# A minibinder against the small subunit of acetolactate synthase

A leucine on an exposed strand marks this site on the acetolactate synthase small subunit of Haemophilus influenzae. It offers a partner both a backbone for hydrogen bonding and a nonpolar side chain for packing.

Target sequence: MRRILSVLLENESGALSRVVGLFSQRAFNIESLTVAPTDDPTLSRMTIEAVGDAQALEQIEKQLHKLVDVFKVVNLSEQEHIEREIVLAKVRAVGSSRDEIKRLADIFRGQIVDVTPKSYTIQLSGTNDKVDAFISALKEETTLLEIVRSGLISVSRGEKNIL

Starting design, a minibinder of 94 residues: SREEELRRPFPNPVTINLSLQRGDRERIANVQLPAGVTLAKVIRLMKQFVTLFGRQLGVSDAEIRALADRIERDGAFTHDGNGVLLEIRLEVAQ

In silico complex, binder last:
């Protein structure tokens, strides 16, 4: 079972360290963890992408609520939400592959953000599935030189917010 | 000295992009911390992520310690001294 949790916590390294400490020895995996400050510089928003059984995920959600550094926990997976990540993909682009790589970037609505005589770097944002499909398509056309992924971010749809 | 460097607060916010990969499986932490955090605290947090992700990926405790030692020794990540971006990408044998 996959869960996306949104957590509002203190913008402080110790607070983050205590949250990360809760994940040890649990029957679930953290696929990505993304933290950025809110408009209030003392507060950060964390997005956790976790996979595990439902009981373990419910328990970690309850444990997060108990931390003094944590102000809110929302299970975004239980509601309509938007999720995105950004990937930067550096690939070999020589000869005829340069045209085909450009075509793939256009198809996926990505942007070529750097060009050298032998390489392209392509920026793409989307869901995990879109990014995975793009990487797979690139592997069929060329050598992947470097792949960097941001981790998942997510918000509820509509007027709801985590304030 | 190294101890002075570890205690120096970064003048700007710090972004950490840490990934640990084993085969096709990747775990990612992308974390922004406020200005004033020290390099020592950043290193402790990165070691915490490596331990967490390493155990989730089934990496041995010995190799997790080796990865953590690389982080401690300044060989596994880059930073510009101002704290704008710290990047670390670790790969473990399949």
């Amino acid at each position: 079972m996959r869960r996306i949790l949104s957590v509002l916590l203190e913008n402080e390294s110790g607070a983050l360290s205590r949250v990360v400490g809760l994940f040890s020895q649990r029957a679930f995996n953290i696929e990505s963890l993304t933290v950025a400050p809110t408009d209030d510089p003392t507060l950060s928003r964390m997005t956790i992408e976790a996979v595990g059984d439902a009981q373990a995920l419910e328990q970690i959600e309850k444990q997060l609520h108990k931390l003094v550094d944590v102000f809110k926990v929302v299970n975004l997976s239980e509601q309509e939400h938007i999720e995105r990540e950004i990937v930067l993909a550096k690939v070999r682009a020589v000869g005829s592959s340069r045209d085909e790589i450009k075509r793939l970037a256009d198809i996926f609505r990505g942007q070529i953000v750097d060009v050298t005589p032998k390489s392209y770097t392509i920026q793409l944002s989307g869901t995990n599935d879109k990014v995975d499909a793009f990487i797979s398509a690139l592997k069929e056309e060329t050598t992947l030189l470097e792949i960097v992924r941001s981790g998942l971010i997510s918000v509820s749809r509509g007027e709801k917010n985590i304030l | 000295s190294r101890e002075e460097e570890l205690r120096r607060p970064f003048p700007n916010p710090v972004t950490i992009n840490l990934s640990l990969q084993r085969g096709d499986r990747e775990r990612i932490a992308n974390v922004q911390l406020p200005a004033g955090v020290t390099l020592a605290k950043v290193i402790r947090l990165m070691k915490q992520f490596v331990t967490l992700f390493g155990r989730q990926l089934g990496v041995s405790d010995a190799e997790i310690r080796a990865l953590a030692d690389r982080i401690e020794r300044d060989g596994a990540f880059t930073h510009d001294g101002n704290g704008v971006l710290l990047e670390i990408r670790l790969e473990v044998a399949q």

All structures and binding effects described here come from computation rather than experiment.

That leucine is target Leu33. The binder's second strand lies alongside it, with binder Ile28, Asn30 and Gln32 pairing backbone to backbone with target Glu31, Leu33 and Val35. The binder's second helix sets Leu45, Gln48, Phe49 and Leu52 against a target helix bearing Leu16, Ser17, Val20 and Phe23. All mutations are in the binder, and each variant is built on, and compared with, the best design so far.

1. Ala29→Trp, Asn30→Phe, Val31→Met and Gln56→Ser together decrease predicted affinity sharply. No reliable pose emerges, so only the old contacts offer clues. Binder Asn30 originally hydrogen-bonds to the backbone of target Ser150, and binder Val31 fits against target Leu16 and Val35. Three larger side chains in a row may crowd the paired strand. The starting design stays.

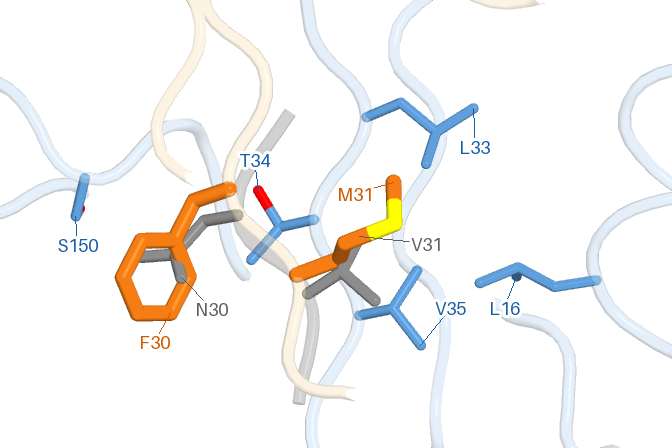
Asn30→Phe and Val31→Met, with old side chains in gray, new ones in orange, and target Leu16, Leu33, Thr34, Val35 and Ser150 in blue. Here and below, any dashes link polar atoms that lie close in one sampled model; the text follows the consensus of the predictions, so the two can differ.

2. With Val31→Lys, Phe49→Glu and Gln56→Asn, the variant comes out far behind in the prediction. Its placement on the target is uncertain. Binder Val31 and Phe49 normally cover target Leu16, Val20, Leu33 and Val35, and charged replacements probably pay heavily for shedding water against this nonpolar patch.

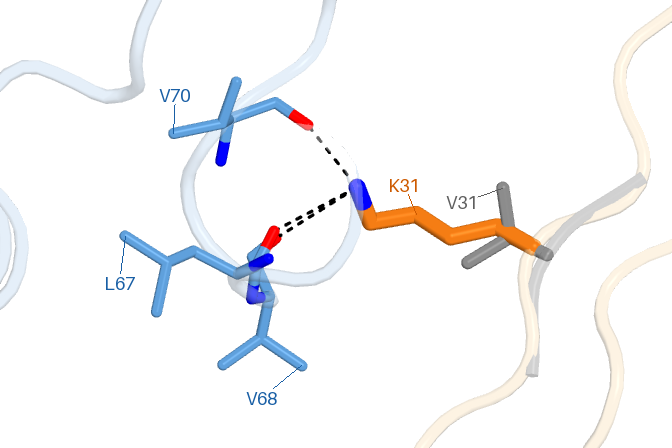
Val31→Lys, with the old binder laid onto the new pose and target Leu67, Val68 and Val70 drawn.

3. Ala29→Met, Gln32→Ser, Gln48→Leu and Arg89→Met leave predicted affinity about the same. Binder Ser32 keeps the backbone pairing with target Val35 but loses the packing against Ala36 and Pro37. Binder Leu48 still touches target Ser17 and Val20 without glutamine's hydrogen bonds, and Met89 trades a salt bridge to target Glu146 for contact with Val148. New polar contacts elsewhere, including those to target Arg149, may compensate. The mutations are not kept.

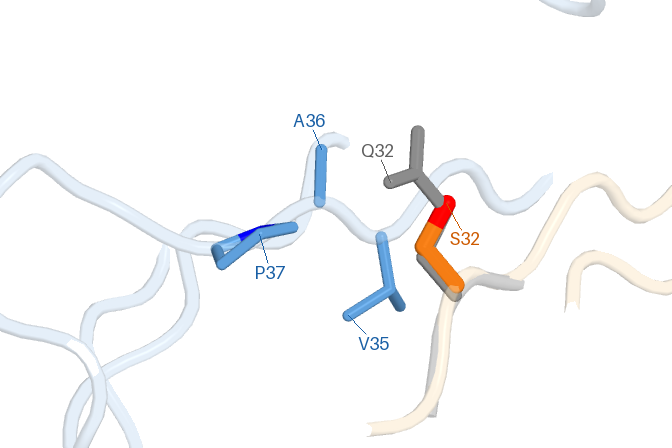
Gln32→Ser beside target Val35, Ala36 and Pro37.

4. The single mutation Gly54→Ala increases predicted affinity. Neither residue, in the binder's second helix, makes lasting contact with the target, so the contacts do not explain the gain. Alanine generally favors helices more than glycine does, though any such benefit may depend on the surrounding sequence. Ala54 is carried forward.

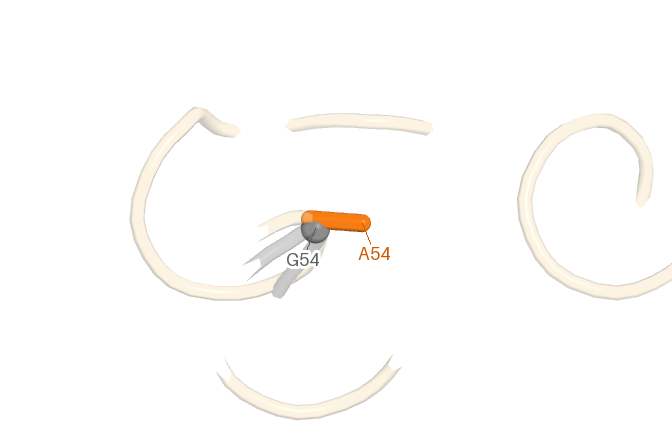
Gly54→Ala, with no target residue close enough to draw.

5. Combining Lys41→Glu, Met46→Gln and Phe53→Trp makes little difference to predicted affinity. All lie in the second helix. Binder Glu41 hydrogen-bonds to target Ser13, which lysine only grazes, while Trp53 makes less contact with target Ile30 than phenylalanine does. Position 46 has no lasting target contact either way. Gain and loss may cancel, and the variant is set aside.

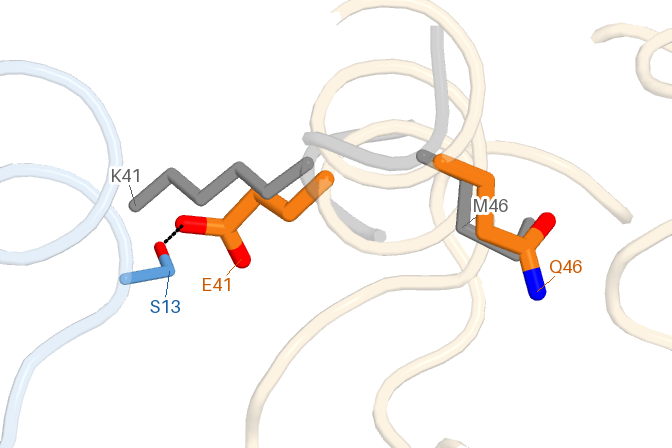
Lys41→Glu and Met46→Gln, shown with target Ser13.

6. The variant carrying Lys41→Glu, Phe53→Trp and Ala62→Asp comes out ahead in the prediction. Binder Glu41 hydrogen-bonds to and rests against target Ser13, despite the like charge of target Glu12 nearby. Binder Trp53 touches target Ile30 and hydrogen-bonds to its backbone, which a phenylalanine ring cannot do. Salt bridges also appear from binder Arg25 and Glu26 to target Glu31 and Arg149, respectively. Asp62, in the third helix, has no lasting target contact. No mutation can be credited alone, and all three are kept.

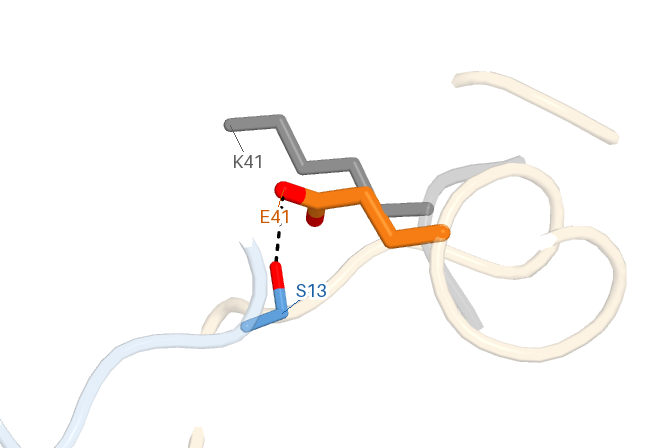
Lys41→Glu next to target Ser13.

7. Predicted affinity holds roughly steady with Gln21→Arg, Ile43→Leu and Met46→Gln. These positions, in the first strand and second helix, do not engage the target before or after mutation. Target Ile30 loses packing from binder Trp53 and gains it from Leu52. The best design so far is unchanged.

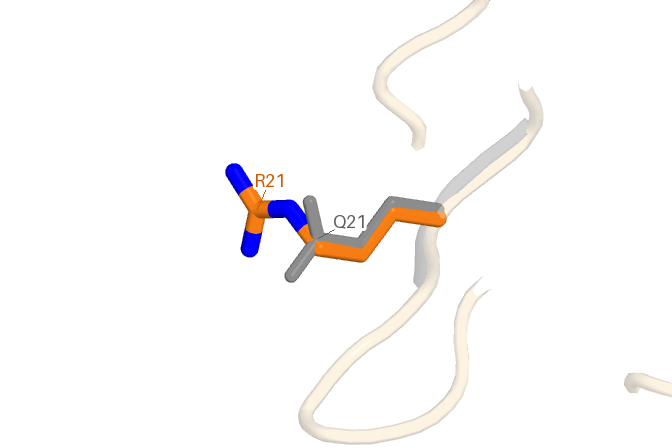
Gln21→Arg, with no target residue within drawing range.

8. Phe10→Tyr, Gln21→Arg, Met46→Gln and Ala54→Gly together increase predicted affinity. None of these residues stays in touch with the target. Binder Arg27 gains a hydrogen bond to target Asn29, but the salt bridges to target Glu31 disappear, so the contacts give no clear explanation. The return of glycine shows that Ala54 is not essential in this setting. All four mutations are carried forward.

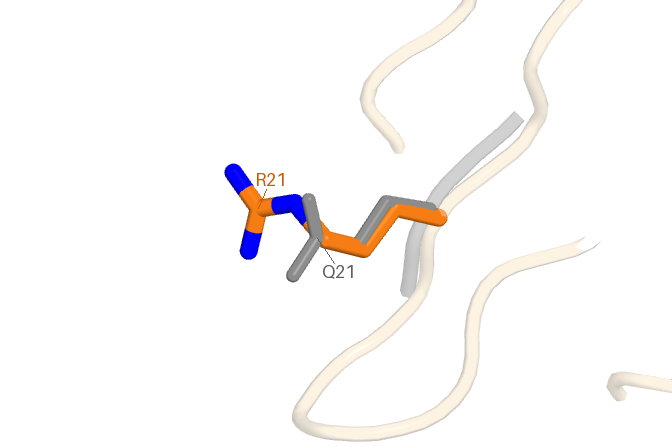
The Gln21→Arg site, with no target residue near enough to show.

9. Ile28→Phe alone comes out about level in the prediction. The backbone pairing with target Glu31 and Leu33 persists, and the ring extends the packing from target Arg149 to Ser150 and Gly151. Binder Glu26, however, loses its salt bridge to target Arg149, which may offset the wider contact. Isoleucine stays.

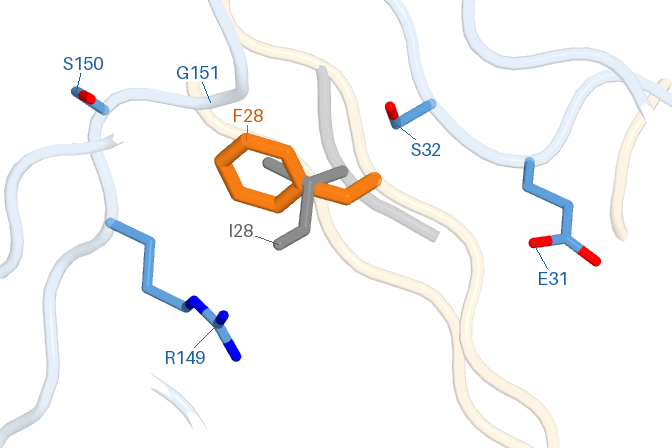
Ile28→Phe among target Glu31, Ser32, Arg149, Ser150 and Gly151.

10. Ile28→Thr, Asn30→His, Val31→Tyr and Val37→Glu bring a large decrease in predicted affinity. The model finds no trustworthy bound arrangement. Three mutations fall on the paired strand, where tyrosine may be too large for valine's place against target Leu16 and Val35. The fourth adds a charge to a loop near target Ser13. None is kept.

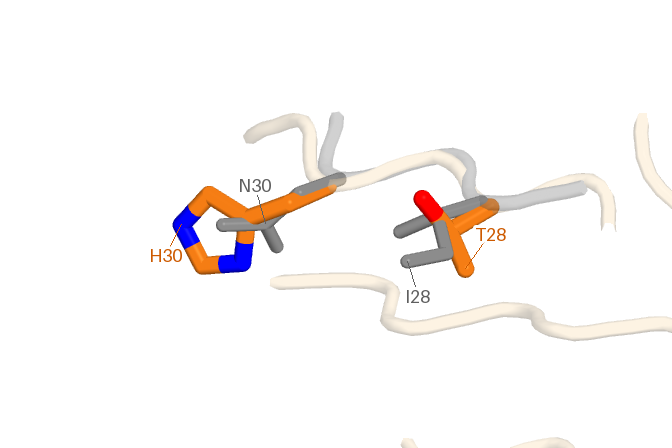
Ile28→Thr and Asn30→His, with the old binder laid onto the new pose and no target residue close enough to draw.

11. With Ala29→Val, Val42→Pro, Trp53→Phe and Ala68→Leu, the design comes out behind in the prediction. Binder Phe53 packs against target Ile30 but gives up tryptophan's hydrogen bond, and Val29, like alanine, only brushes target Leu33. Binder positions 42 and 68 lack lasting target contacts, yet proline may distort the second helix, which supplies much of the interface. The variant is dropped.

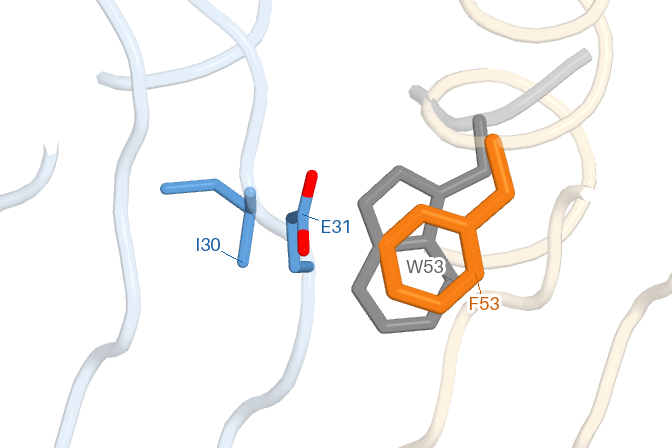
Trp53→Phe beside target Ile30 and Glu31.

12. Asn17→Asp, Ile28→Arg, Leu45→Asp and Gln48→Gly decrease predicted affinity. Binder Asp17, in the first strand, loses asparagine's hydrogen bond to the backbone of target Arg149, while Arg28 puts a positive charge beside that same arginine. Binder Asp45 hydrogen-bonds to target Ser13 but brings a carboxylate against Leu16, and binder Gly48 forfeits the hydrogen bonds to target Ser17. Any of these could contribute, and none is retained.

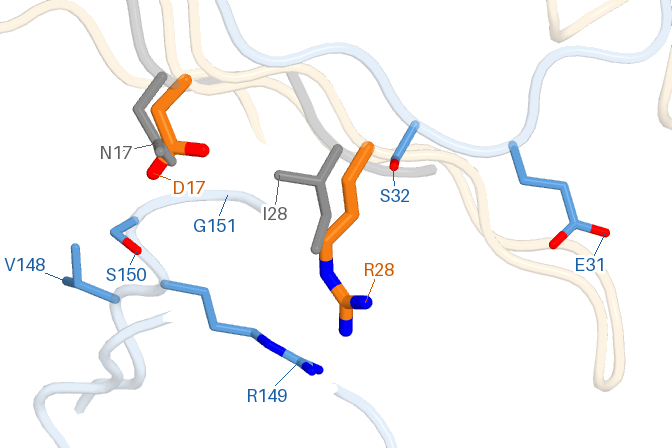
Ile28→Arg and Asn17→Asp with target Glu31, Ser32 and Val148 through Gly151.

13. Asn17→Gln, Ala29→Ile and Pro34→Tyr put the variant far behind in the prediction. In the loop after the paired strand, binder Tyr34 keeps proline's contact with target Asn11 and also reaches Pro37, Pro41 and Thr42. Binder Ile29 only skims target Leu33. Meanwhile, binder Gln17 lets go of target Arg149, and binder Asn30 of target Ser150. These losses, or the loss of proline's rigidity, may outweigh the added contacts. The variant is discarded.

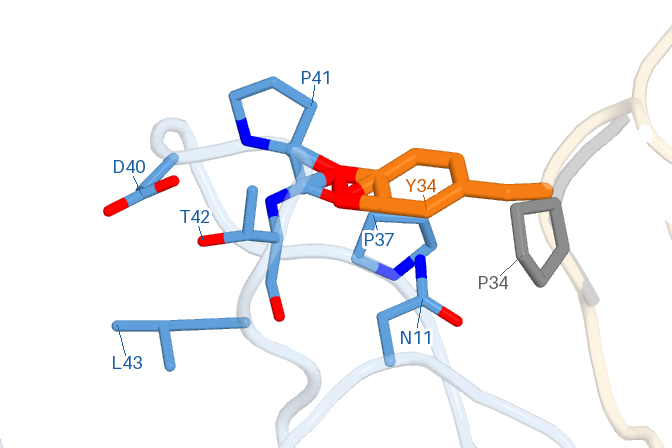
Pro34→Tyr with target Asn11, Pro37 and Asp40 through Leu43.

14. When Arg21→Gln, Ile28→Phe and Gln56→Ser are combined, predicted affinity decreases. Binder Gln56 hydrogen-bonds to the backbone of target Phe28, whereas the shorter serine bonds to target Asn29. Binder Arg27 and Trp53 also lose their hydrogen bonds to the backbone of target Ile30. Since Ile28→Phe alone is neutral and position 21 does not engage the target, Ser56 is the likeliest cause, although it is not tested alone. The best design so far stands.

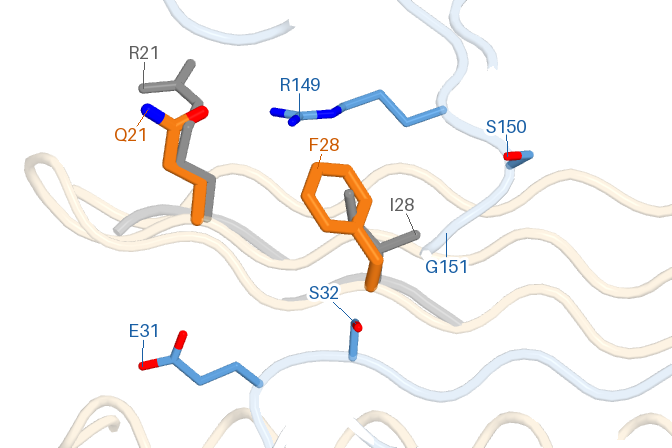
Ile28→Phe and Arg21→Gln with target Glu31, Ser32 and Arg149 through Gly151.

15. The set Ile28→Tyr, Asn30→Leu, Leu52→Asn and Gln56→Leu decreases predicted affinity steeply. The complex cannot be modelled with confidence. Leucine side chains cannot replace the hydrogen bonds from binder Asn30 and Gln56 to the target backbone, and asparagine is probably a poorer partner than leucine for target Phe23. The set is not adopted.

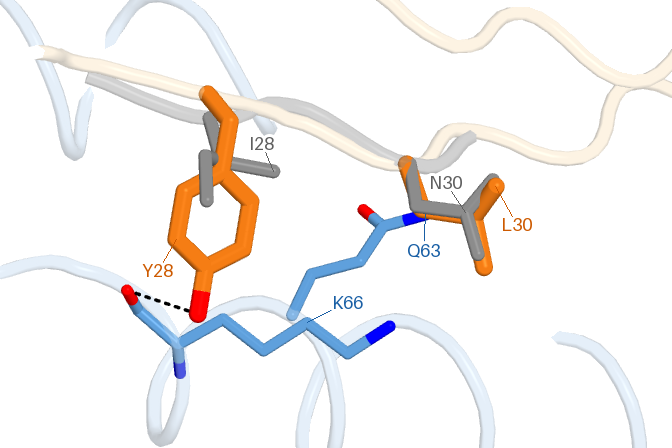
Ile28→Tyr and Asn30→Leu, with the old binder laid onto the new pose and target Gln63 and Lys66 drawn.

16. Ile28→Phe, Ala35→Pro, Arg44→Glu and Trp53→Phe leave predicted affinity essentially unchanged. Binder Phe28 preserves the strand pairing and adds contact with target Ser32, while Pro35 and Glu44 have no lasting target contact. Binder Phe53 loses the hydrogen bond to target Ile30, perhaps balanced by a new one from binder Arg89 to the backbone of target Ile147. Nothing is carried forward.

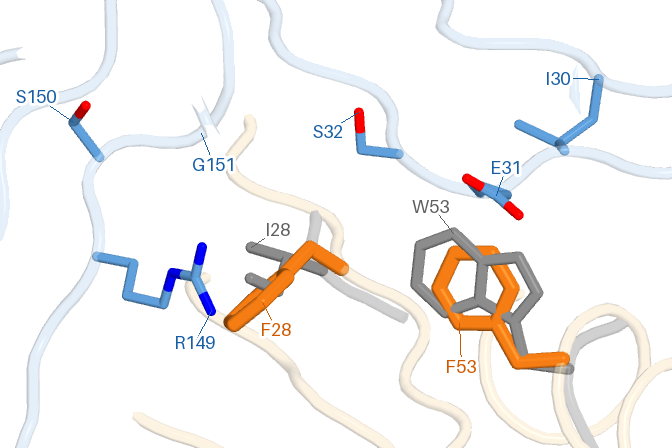
Ile28→Phe and Trp53→Phe with target Ile30 through Ser32 and Arg149 through Gly151.

17. A variant with Ile28→His, Ala29→Tyr, Pro34→Val and Trp53→Phe comes out far behind in the prediction. It has no dependable pose. Phe53 is tolerated in other variants, so suspicion falls on the strand and loop. Tyrosine may not fit alanine's place near target Leu33, and valine may loosen the loop that meets target Asn11. These mutations are left out.

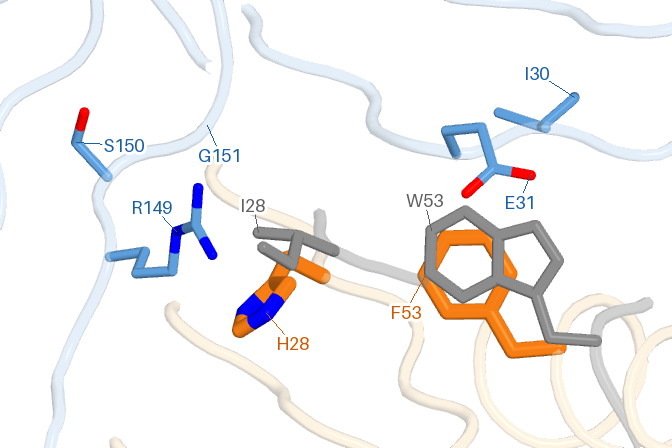
Ile28→His and Trp53→Phe with target Ile30, Glu31 and Arg149 through Gly151.

The best design overall is variant 8, which has a confidently modelled interface and comes out far ahead of the start in the prediction. It carries Phe10→Tyr, Gln21→Arg, Lys41→Glu, Met46→Gln, Phe53→Trp and Ala62→Asp.

Final sequence: SREEELRRPYPNPVTINLSLRRGDRERIANVQLPAGVTLAEVIRLQKQFVTLWGRQLGVSDDEIRALADRIERDGAFTHDGNGVLLEIRLEVAQ

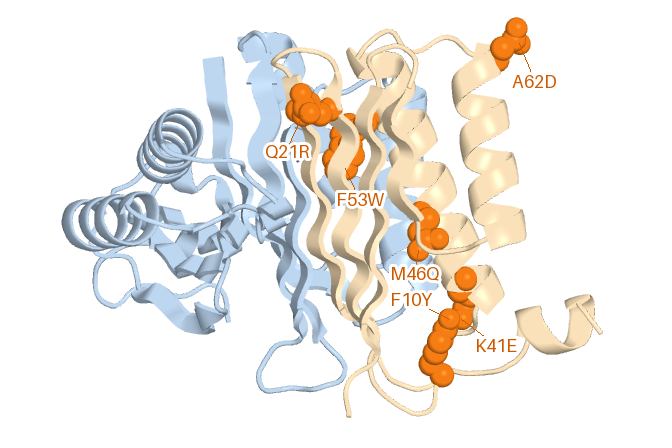
The whole final complex, with the target in pale blue, the binder in pale orange and side chains that differ from the start as orange spheres.

The predictions favor a binder strand that pairs with target Glu31, Leu33 and Val35. On the binder, they favor a compact polar Asn30 facing target Ser150, a small nonpolar Val31 against target Leu16 and Val35, and Pro34 in the following loop. Every variant that changes one of these three falls far behind, though always alongside other mutations. Binder position 28 accepts isoleucine or phenylalanine, while Asn17 and Glu26 suit the backbone and charge of target Arg149.

On the binder's helix, the predictions favor nonpolar Leu45, Phe49 and Leu52 over target Leu16, Val20 and Phe23. Hydrogen-bonding side chains surround them: Glu41 toward target Ser13, Gln48 toward Ser17, and Trp53 and Gln56 toward the target loop from Phe28 to Ile30. Of these, positions 48 and 53 also tolerate leucine and phenylalanine, respectively, in some combinations. Some predicted gains arise away from the interface, so the rest of the scaffold deserves attention too. The changes to avoid appear to be charge on the nonpolar patch, a positive side chain beside target Arg149, bulky residues at binder positions 30 and 31, and proline within the contacting helix.